Shaping a minibinder against phosphomevalonate kinase

The target is an actinomycete phosphomevalonate kinase, or possibly one domain of it, an enzyme of the mevalonate pathway to isoprenoids. Its site combines exposed strand edges with a largely nonpolar surface and a neighboring helix.

Target sequence: APDRAAVRDRARRRGVEETMCAPWPGLRVRRLPPPRGLALEVGWTGEPASSSALTGRLAASRWRGSAARWSFTSRSQECVRTAIDALERGDDQELLHQVRRARHVLAELDDEVRLGIFTPRLTALCDAAETVGGAAKPSGAGGGDCGIALLDAAAATQTARLREQWAAAGVLPMPIQVHQTNGSAR

Starting binder, 91 residues: MEEEIFELLEELMEEGDFDGVISVLERLSKFMSAEEVDELGSRAFVKNLRRSAPKKPTVPVGLVAFNFPDEDGRLRPRVFLIPEPPSRRRS

Computed backbone of the complex, before any changes:
């Protein structure tokens, strides 16, 4: 059985690095490079996050054993693996393609199970990114929280237009900058 | 219990403790599903960004892939945005 209290207490009292030193076979963490020539934008819809409720409904529904669940899981995993490979190789075009595919995969899930993954603001978030030649998808389970967008980092005018279109739709750009992490892999 | 883990993640993100956040998420993946870890991480990240936006022109983040075992034992990768450690920040 999970012992979340012990994990929390250990991390708070001893520092998280000490907790990492415990043997933990089978889990891997990889630091990824930023996109080679793309900027990453995060937009917040301003709507209360109901993503835990959406995740709970998926977990409690009959979706778990359905063909839709298997199709979504398989296609989602393929998108993520391919996107990670594209990041590591600096293949911006493949990365954009996979974010567009991921949006499509989520849209198919949303259509099949009618969970409201694409709210009007998340749809507007993603459409604005497409309008400026980028790609976007909802972040996490969707349902009114955040989305990510990728577009040409050198296209400052298009980034400004994206942010303007987001603001007009009630999506707040959140200021982030993706940096190269430490080069060592775990 | 989830609230305490959420608060720990939020504290680590506010401090810019990138490796600490990674360690907590990695440890939690042993006890929680990928979807649960993703939800907790995303909520903490968004809250950190909302608290940071008025104070900073940009929040530096790193990209991390985590490999989560699913119910069948297969590894399911997920990508997270995690605040950068202070020693790696750009002025």
């Amino acid at each position: 059985a999970p012992d979340r209290a012990a994990v929390r207490d250990r991390a708070r009292r001893r520092g998280v690095e000490e907790t990492m030193c415990a043997p933990w076979p089978g889990l891997r963490v990889r630091r990824l490079p930023p996109p080679r020539g793309l900027a990453l934008e995060v937009g917040w819809t301003g709507e209360p996050a109901s993503s835990s409720a959406l995740t709970g409904r998926l977990a409690a529904s009959r979706w778990r054993g359905s063909a839709a669940r298997w199709s979504f899981t398989s296609r989602s995993q393929e998108c993520v693996r391919t996107a990670i490979d594209a990041l590591e190789r600096g293949d911006d075009q493949e990365l954009l393609h996979q974010v567009r595919r991921a949006r499509h995969v989520l849209a198919e899930l949303d259509d099949e199970v009618r969970l409201g993954i694409f709210t009007p603001r998340l749809t507007a978030l993603c459409d604005a990114a497409e309008t400026v030649g980028g790609a976007a998808k909802p972040s996490g389970a969707g349902g009114g929280d955040c989305g990510i967008a990728l577009l040409d980092a050198a296209a400052a005018t298009q980034t400004a237009r994206l942010r303007e279109q987001w603001a007009a739709a009630g999506v707040l750009p959140m200021p982030i900058q993706v940096h190269q992490t430490n080069g060592s892999a775990r | 219990m989830e609230e305490e883990i959420f608060e720990l993640l939020e504290e680590l993100m506010e401090e810019g403790d990138f490796d600490g956040v990674i360690s907590v998420l990695e440890r939690l993946s042993k006890f929680m599903s990928a979807e649960e870890v993703d939800e907790l991480g995303s909520r903490a990240f968004v809250k950190n960004l909302r608290r940071s936006a008025p104070k900073k022109p940009t929040v530096p983040v790193g990209l991390v892939a985590f490999n989560f075992p699913d119910e069948d034992g297969r590894l399911r990768p997920r990508v997270f945005l995690i605040p950068e450690p202070p020693s790696r920040r750009r002025s």

The starting binder's first strand pairs with the target backbone along Arg28 to Leu32 and Pro175 to His179. Its second strand meets the target helix around Ile84, its second helix lies over target Val29 and Arg31, and its third covers target Trp44 and Met174. All structures and binding changes here are computational predictions rather than experimental observations. Each mutant is made from, and compared with, the working design, the best one so far.

1. M32Q, V61F and L63I together are predicted to be damaging. Binder Val61 normally rests against target Ile176 and Val178, and binder Leu63 against target Leu87 and Val178, while Met32 has no steady partner. The mutant cannot be placed reliably. A bulky ring or altered branching may fit poorly along this paired strand.

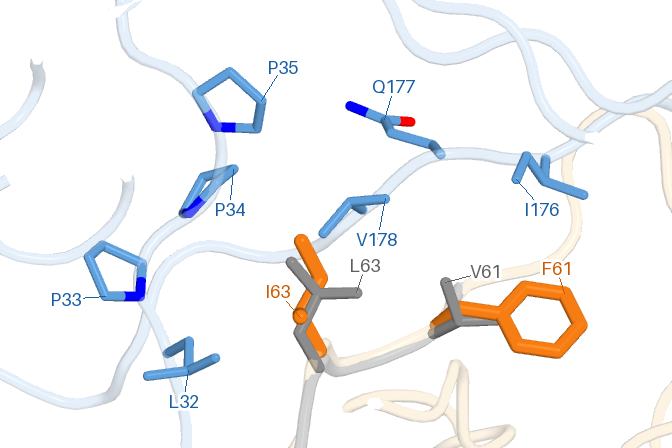
V61F and L63I near target Leu32, Ile176 and Val178, with old side chains gray, new ones orange and target residues blue. Throughout, dashed lines are the polar contacts of just the one model drawn; only those that persist from model to model count as bonds in the text.

2. With L63K and R74A, predicted affinity falls sharply, and again the binding mode is uncertain. Binder Arg74 has no lasting target contact, so suspicion rests on position 63, where lysine would bring a charge among nonpolar target side chains.

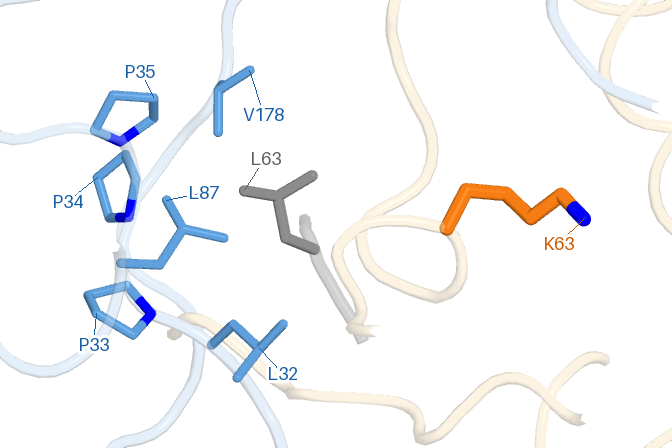
L63K, laid onto the earlier pose, near target Leu32, Leu87 and Val178.

3. R27K, S29Q and R88K are predicted to be tolerated, with no gain. Binder position 27 no longer sits near the like charge of target Arg10, and the new Gln29 grazes target Leu27. The binder shifts, however, and its Asn67 loses backbone pairing with target Arg28, perhaps cancelling any relief.

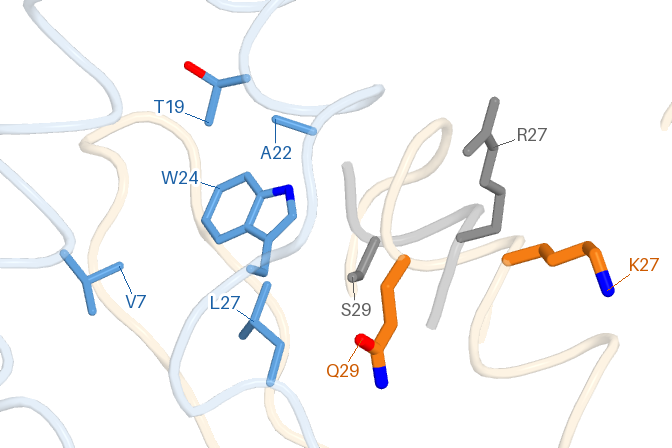
R27K and S29Q near target Thr19, Trp24 and Leu27.

4. The combination of D17Q, V61L and R88Q is expected to reduce affinity. No dependable complex emerges. Binder Asp17 and Arg88 contribute little contact, leaving Val61 the likeliest cause: valine suits a strand, and leucine may be too long for the space beside target Ile176 and Val178.

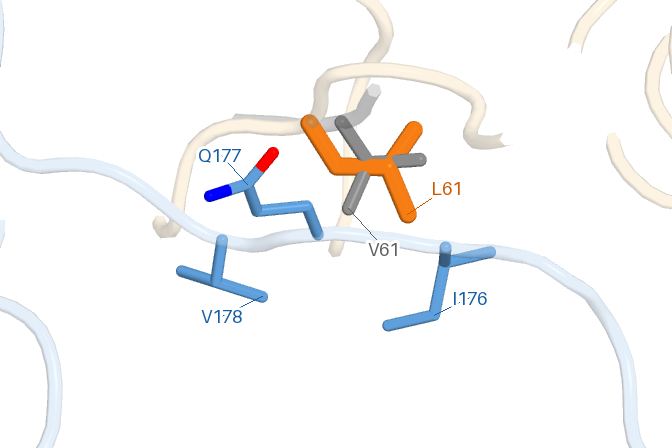
V61L beside target Ile176, Gln177 and Val178.

5. L12V, D19Q and E71D leave predicted affinity about level. Binder position 19 gives up its salt bridge to target Arg31, while in a shifted pose the new Asp71 pairs with target Arg4, Arg64 and Arg69. These exposed charge pairs may simply trade off. Position 12 stays clear of the target.

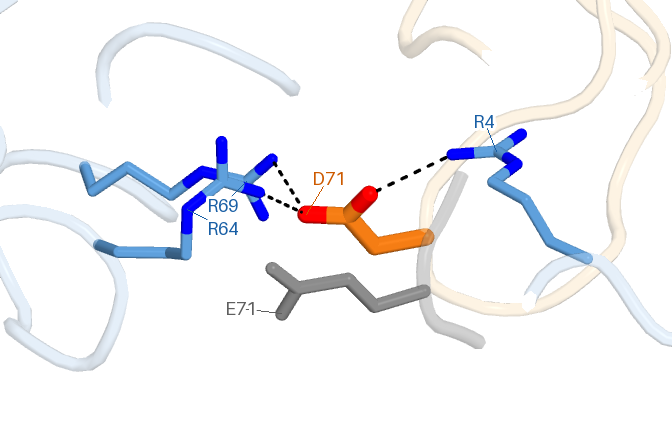
E71D with target Arg4, Arg64 and Arg69.

6. A65L with P69L is computed to be neutral. Binder Leu65 keeps alanine's backbone pairing with target Arg30 and its contact with Leu32, adding packing against Arg30 and Ile84, while binder Leu69 finds target Trp24. The accompanying shift costs contacts elsewhere, including binder Asp19's salt bridge, which may offset the extra packing.

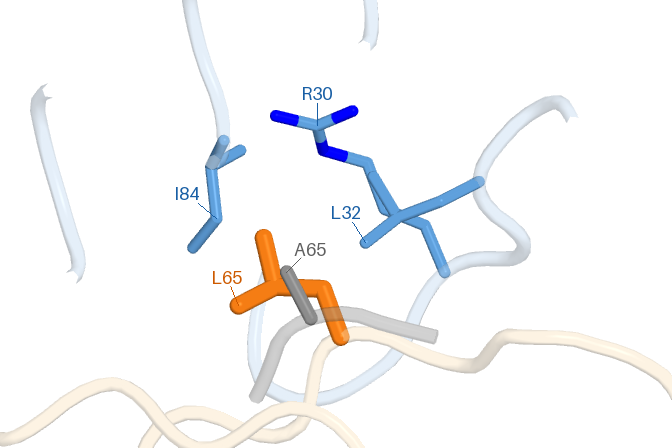
A65L among target Arg30, Leu32 and Ile84.

7. V46M and R76I are predicted to be strongly advantageous, and this mutant becomes the working design. On the binder's third helix, Met46 retains valine's contacts with target Trp44 and Cys146 and reaches Val42, plausibly filling this nonpolar patch better. Binder Ile76 lies against target Gln77 as arginine did, but favors a strand and removes a positive charge near an arginine-rich surface. Either replacement could be responsible, and the gain comes despite a shift that breaks binder Asp19's salt bridge.

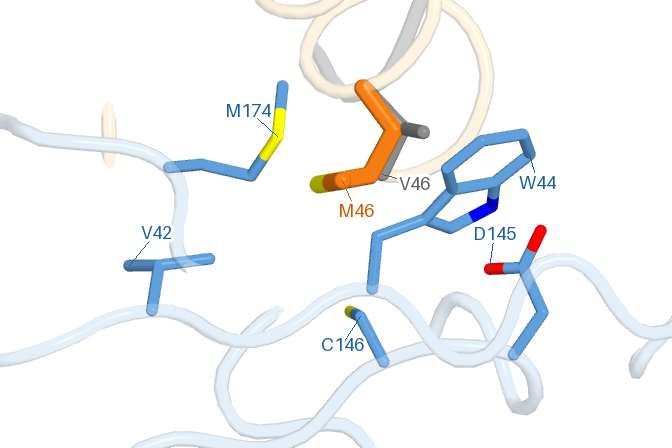
V46M beside target Val42, Trp44 and Cys146.

8. F18L, V24I and E84I come out far behind in the prediction. Binder Leu18 still touches target Arg31, and Ile24 makes no steady target contact. In a binder loop, position 84 trades a salt bridge to Arg31 and contact with His179 for contact with target Thr181. The pose moves, drawing binder Met46 off target Val42, but these changes do not clearly explain so large a loss.

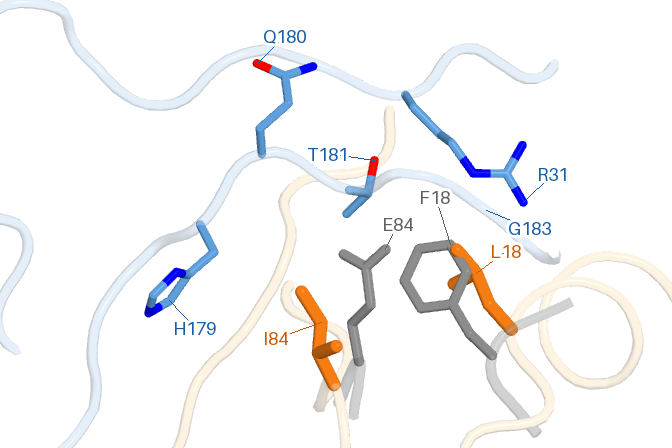
E84I and F18L near target Arg31, His179 and Thr181, with the old binder laid onto the new pose.

9. Predicted affinity falls with P77H and V79I. Both sit on the binder's second strand, facing the target helix. His77 keeps proline's contacts with target Val80 and Arg81 and adds a backbone hydrogen bond to Gln77, while Ile79 adds Val80 to valine's partners, Leu32 and Ile84. Yet the binder shifts and loses contact with target Ser51 and Met174, so local gains may come at the expense of overall fit.

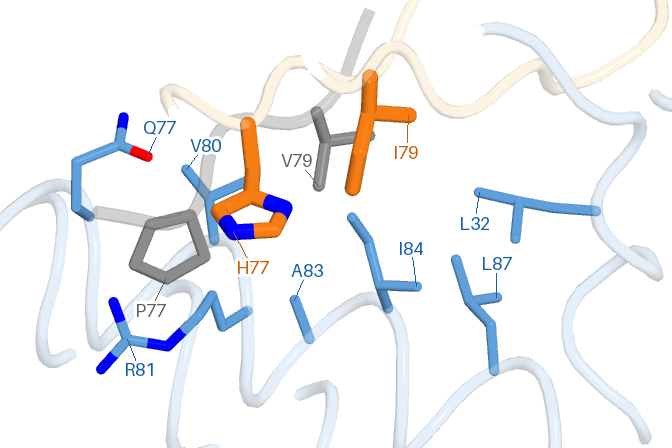
P77H and V79I against target Gln77, Val80, Arg81 and Ile84.

10. F18A, P57K and V79I are computed to be favorable, and all three are carried forward. Binder Ile79 again spans target Leu32, Val80 and Ile84. Ala18 only brushes target Arg31, and binder Asp19 regains its salt bridge there, perhaps helped by removal of the ring. Lys57, like the proline, skims target Pro175. No replacement is isolated, but the return of V79I points to P77H as the previous mutant's liability.

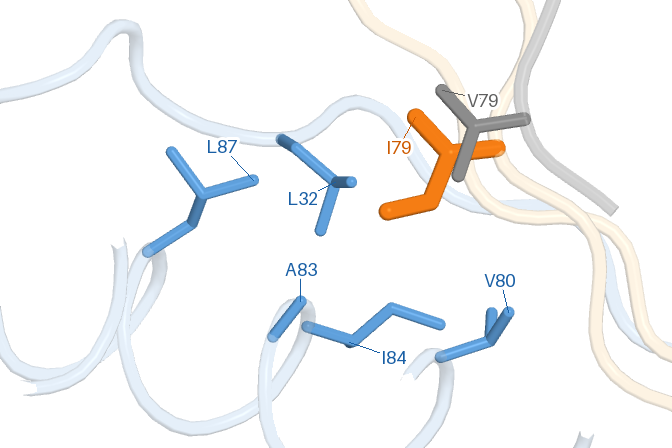
V79I beside target Leu32, Val80 and Ile84.

11. E15G and L49H are expected to reduce affinity greatly. On the third helix, binder Leu49 covers target Met174 and Ile176. Histidine keeps Met174 and hydrogen-bonds to the backbone of target Pro175, but loses Ile176, probably a poor exchange on a nonpolar surface. Gly15 makes no steady target contact, though it could weaken the binder's first helix.

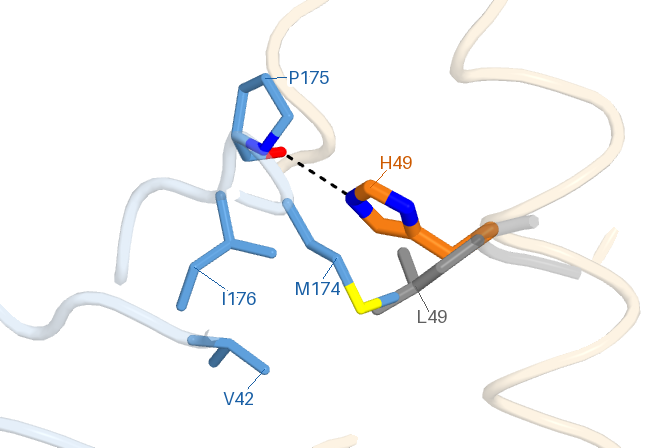
L49H near target Met174, Pro175 and Ile176.

12. For L12W, D19Q and R27N, the prediction is heavily unfavorable. Binder Asn27 gains packing and a backbone hydrogen bond at target Met20, but Gln19 loses the Arg31 salt bridge, and binder Glu84 its hydrogen bond to target His179. D19Q appeared earlier without a predicted penalty, so it is a doubtful sole cause. Trp12, away from the target, might crowd the binder's own fold.

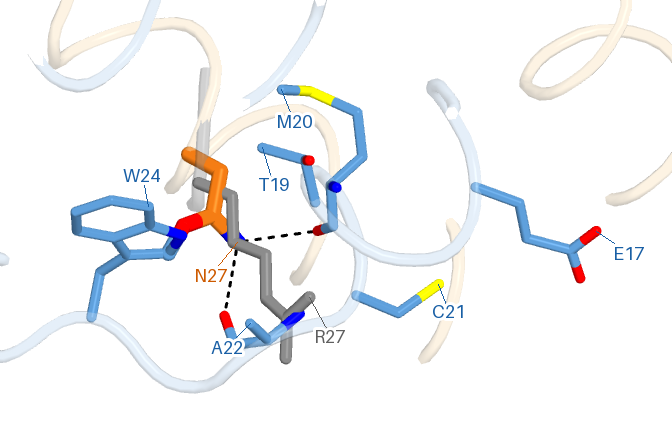
R27N near target Thr19, Met20 and Trp24.

13. E15Y, L49I and A65I come out behind in the prediction. Binder Ile49 adds target Pro175 to leucine's partners, Ile65 adds packing against target Arg30, and Tyr15 stays off the interface. The contacts do not explain the decline, although isoleucine's branching is generally less suited than leucine's to a helix such as the one holding position 49.

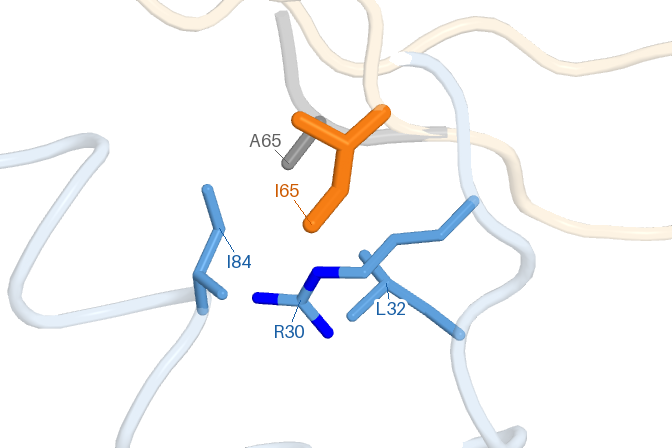
A65I among target Arg30, Leu32 and Ile84.

14. Predicted affinity rises with F45L, F66M and N67E, giving a new working design. On the first strand, binder Met66 keeps phenylalanine's contact with target Val29 and reaches Leu27, which binder Phe68 and Pro69 now also meet. Glu67 preserves the backbone pairing with target Arg28 and lies against that residue, where a negative charge should be welcome. Leu45 has no steady target partner. A closer fit along this strand is a plausible explanation, though the credit cannot be divided.

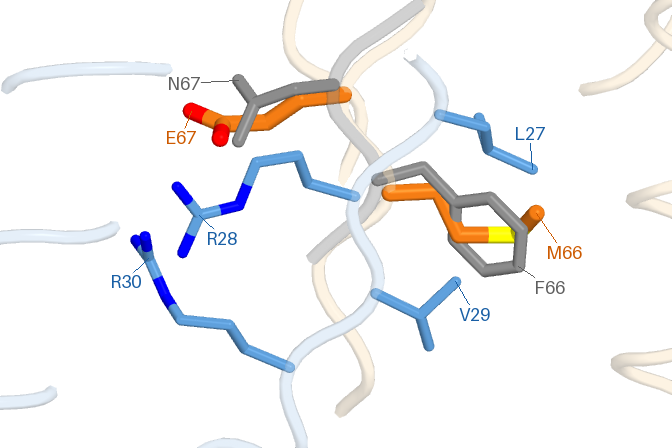
F66M and N67E along target Leu27, Arg28 and Val29.

15. L63F with P77H is predicted to be severely damaging. Binder Phe63 touches target Pro35 but loses Leu87, and neighboring Val61 lifts off target Val178. His77 gains its backbone hydrogen bond to target Gln77 while losing Val80, and binder Leu75 no longer bonds to target Arg81. The larger rings appear to unseat both strands.

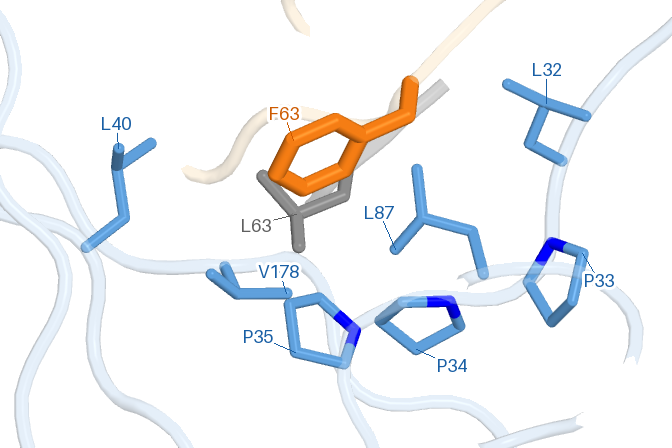
L63F among target Leu32, Pro35, Leu87 and Val178.

16. S29A, E39D and E84K make little difference to predicted affinity. Binder Ala29 settles against target Leu27, while the shorter Asp39 loses target Ser51 and Ala141. Lys84 still touches target His179 but forfeits the hydrogen bond there and the salt bridge to Arg31. Tolerance of this charge reversal suggests that losing the same bridge does not by itself explain mutant 8.

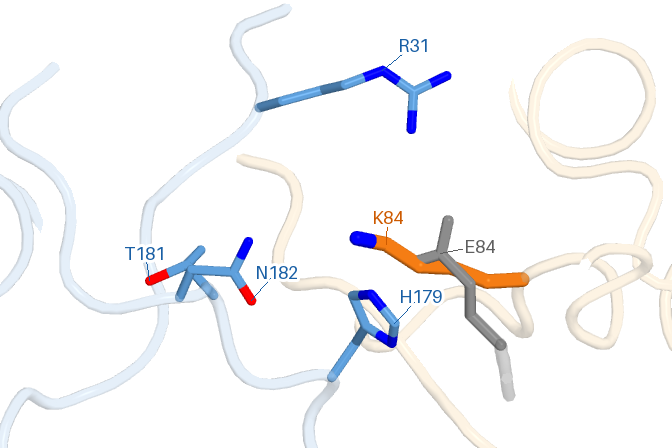
E84K near target Arg31 and His179.

17. E39Q, E67Q and R78L are computed to be tolerated without benefit. Binder Gln39 retains only a light touch on target Ala141, and Leu78 merely skims target Val80 and Ile84. Gln67 loses the packing against target Arg28 but keeps the backbone pairing, suggesting that glutamate's charge is dispensable here.

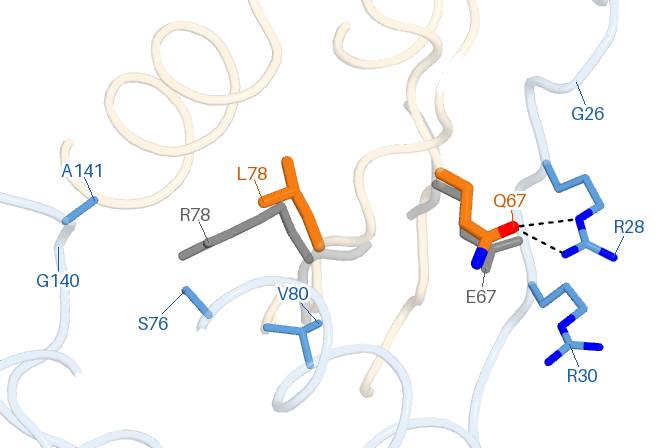
E67Q and R78L near target Arg28, Arg30 and Val80.

18. With E3R and E71A, predicted affinity is essentially unchanged. Neither binder position holds a steady target contact before or after, consistent with both being peripheral in this pose.

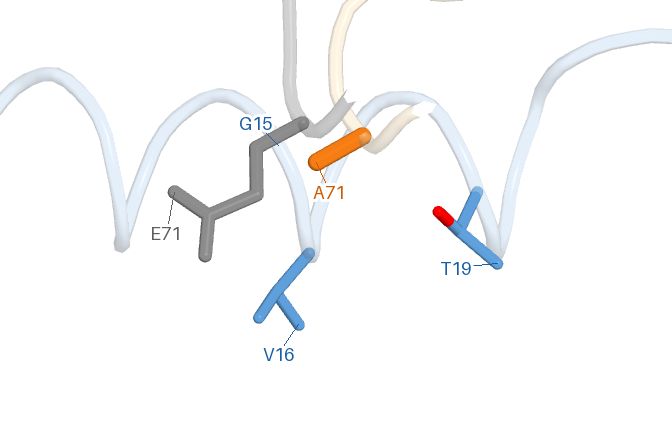
E71A near target Gly15, Val16 and Thr19.

The best design overall is mutant 14, which carries F18A, F45L, V46M, P57K, F66M, N67E, R76I and V79I. Its interface is modelled with confidence, and its predicted binding is far better than that of the start.

Final binder: MEEEIFELLEELMEEGDADGVISVLERLSKFMSAEEVDELGSRALMKNLRRSAPKKKTVPVGLVAMEFPDEDGRLIPRIFLIPEPPSRRRS

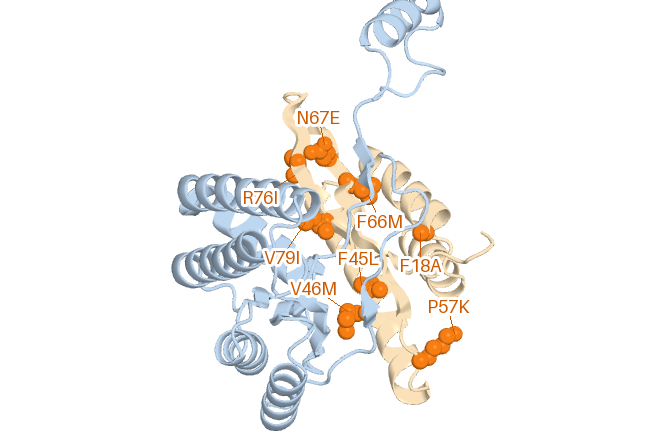
The final complex, with the target pale blue, the binder pale orange and side chains that differ from the start as orange spheres.

The predictions favor a binder strand that pairs with both target edges through positions 59, 61, 63, 65 and 67, backed by well-fitted nonpolar side chains. Binder Val61 and Leu63 look worth keeping against target Ile176, Val178, Leu32 and Leu87, since every mutant altering either falls behind, although always with other replacements present. On the third helix, the favored designs place Met46 over target Trp44 and Cys146, and Leu49 over Met174 and Ile176. Ile76, Pro77 and Ile79 suit the target helix, and flexible Met66 suits target Leu27 and Val29. These preferences are inferred from combined replacements.

The predictions argue against rings at binder positions 61 and 63, a charge at 63, and histidine at 49 or 77. Charges at 39, 67, 71 and 84 appear negotiable, and an added hydrogen bond or salt bridge seems a poor reason to disturb the strand pairing and the packing around it.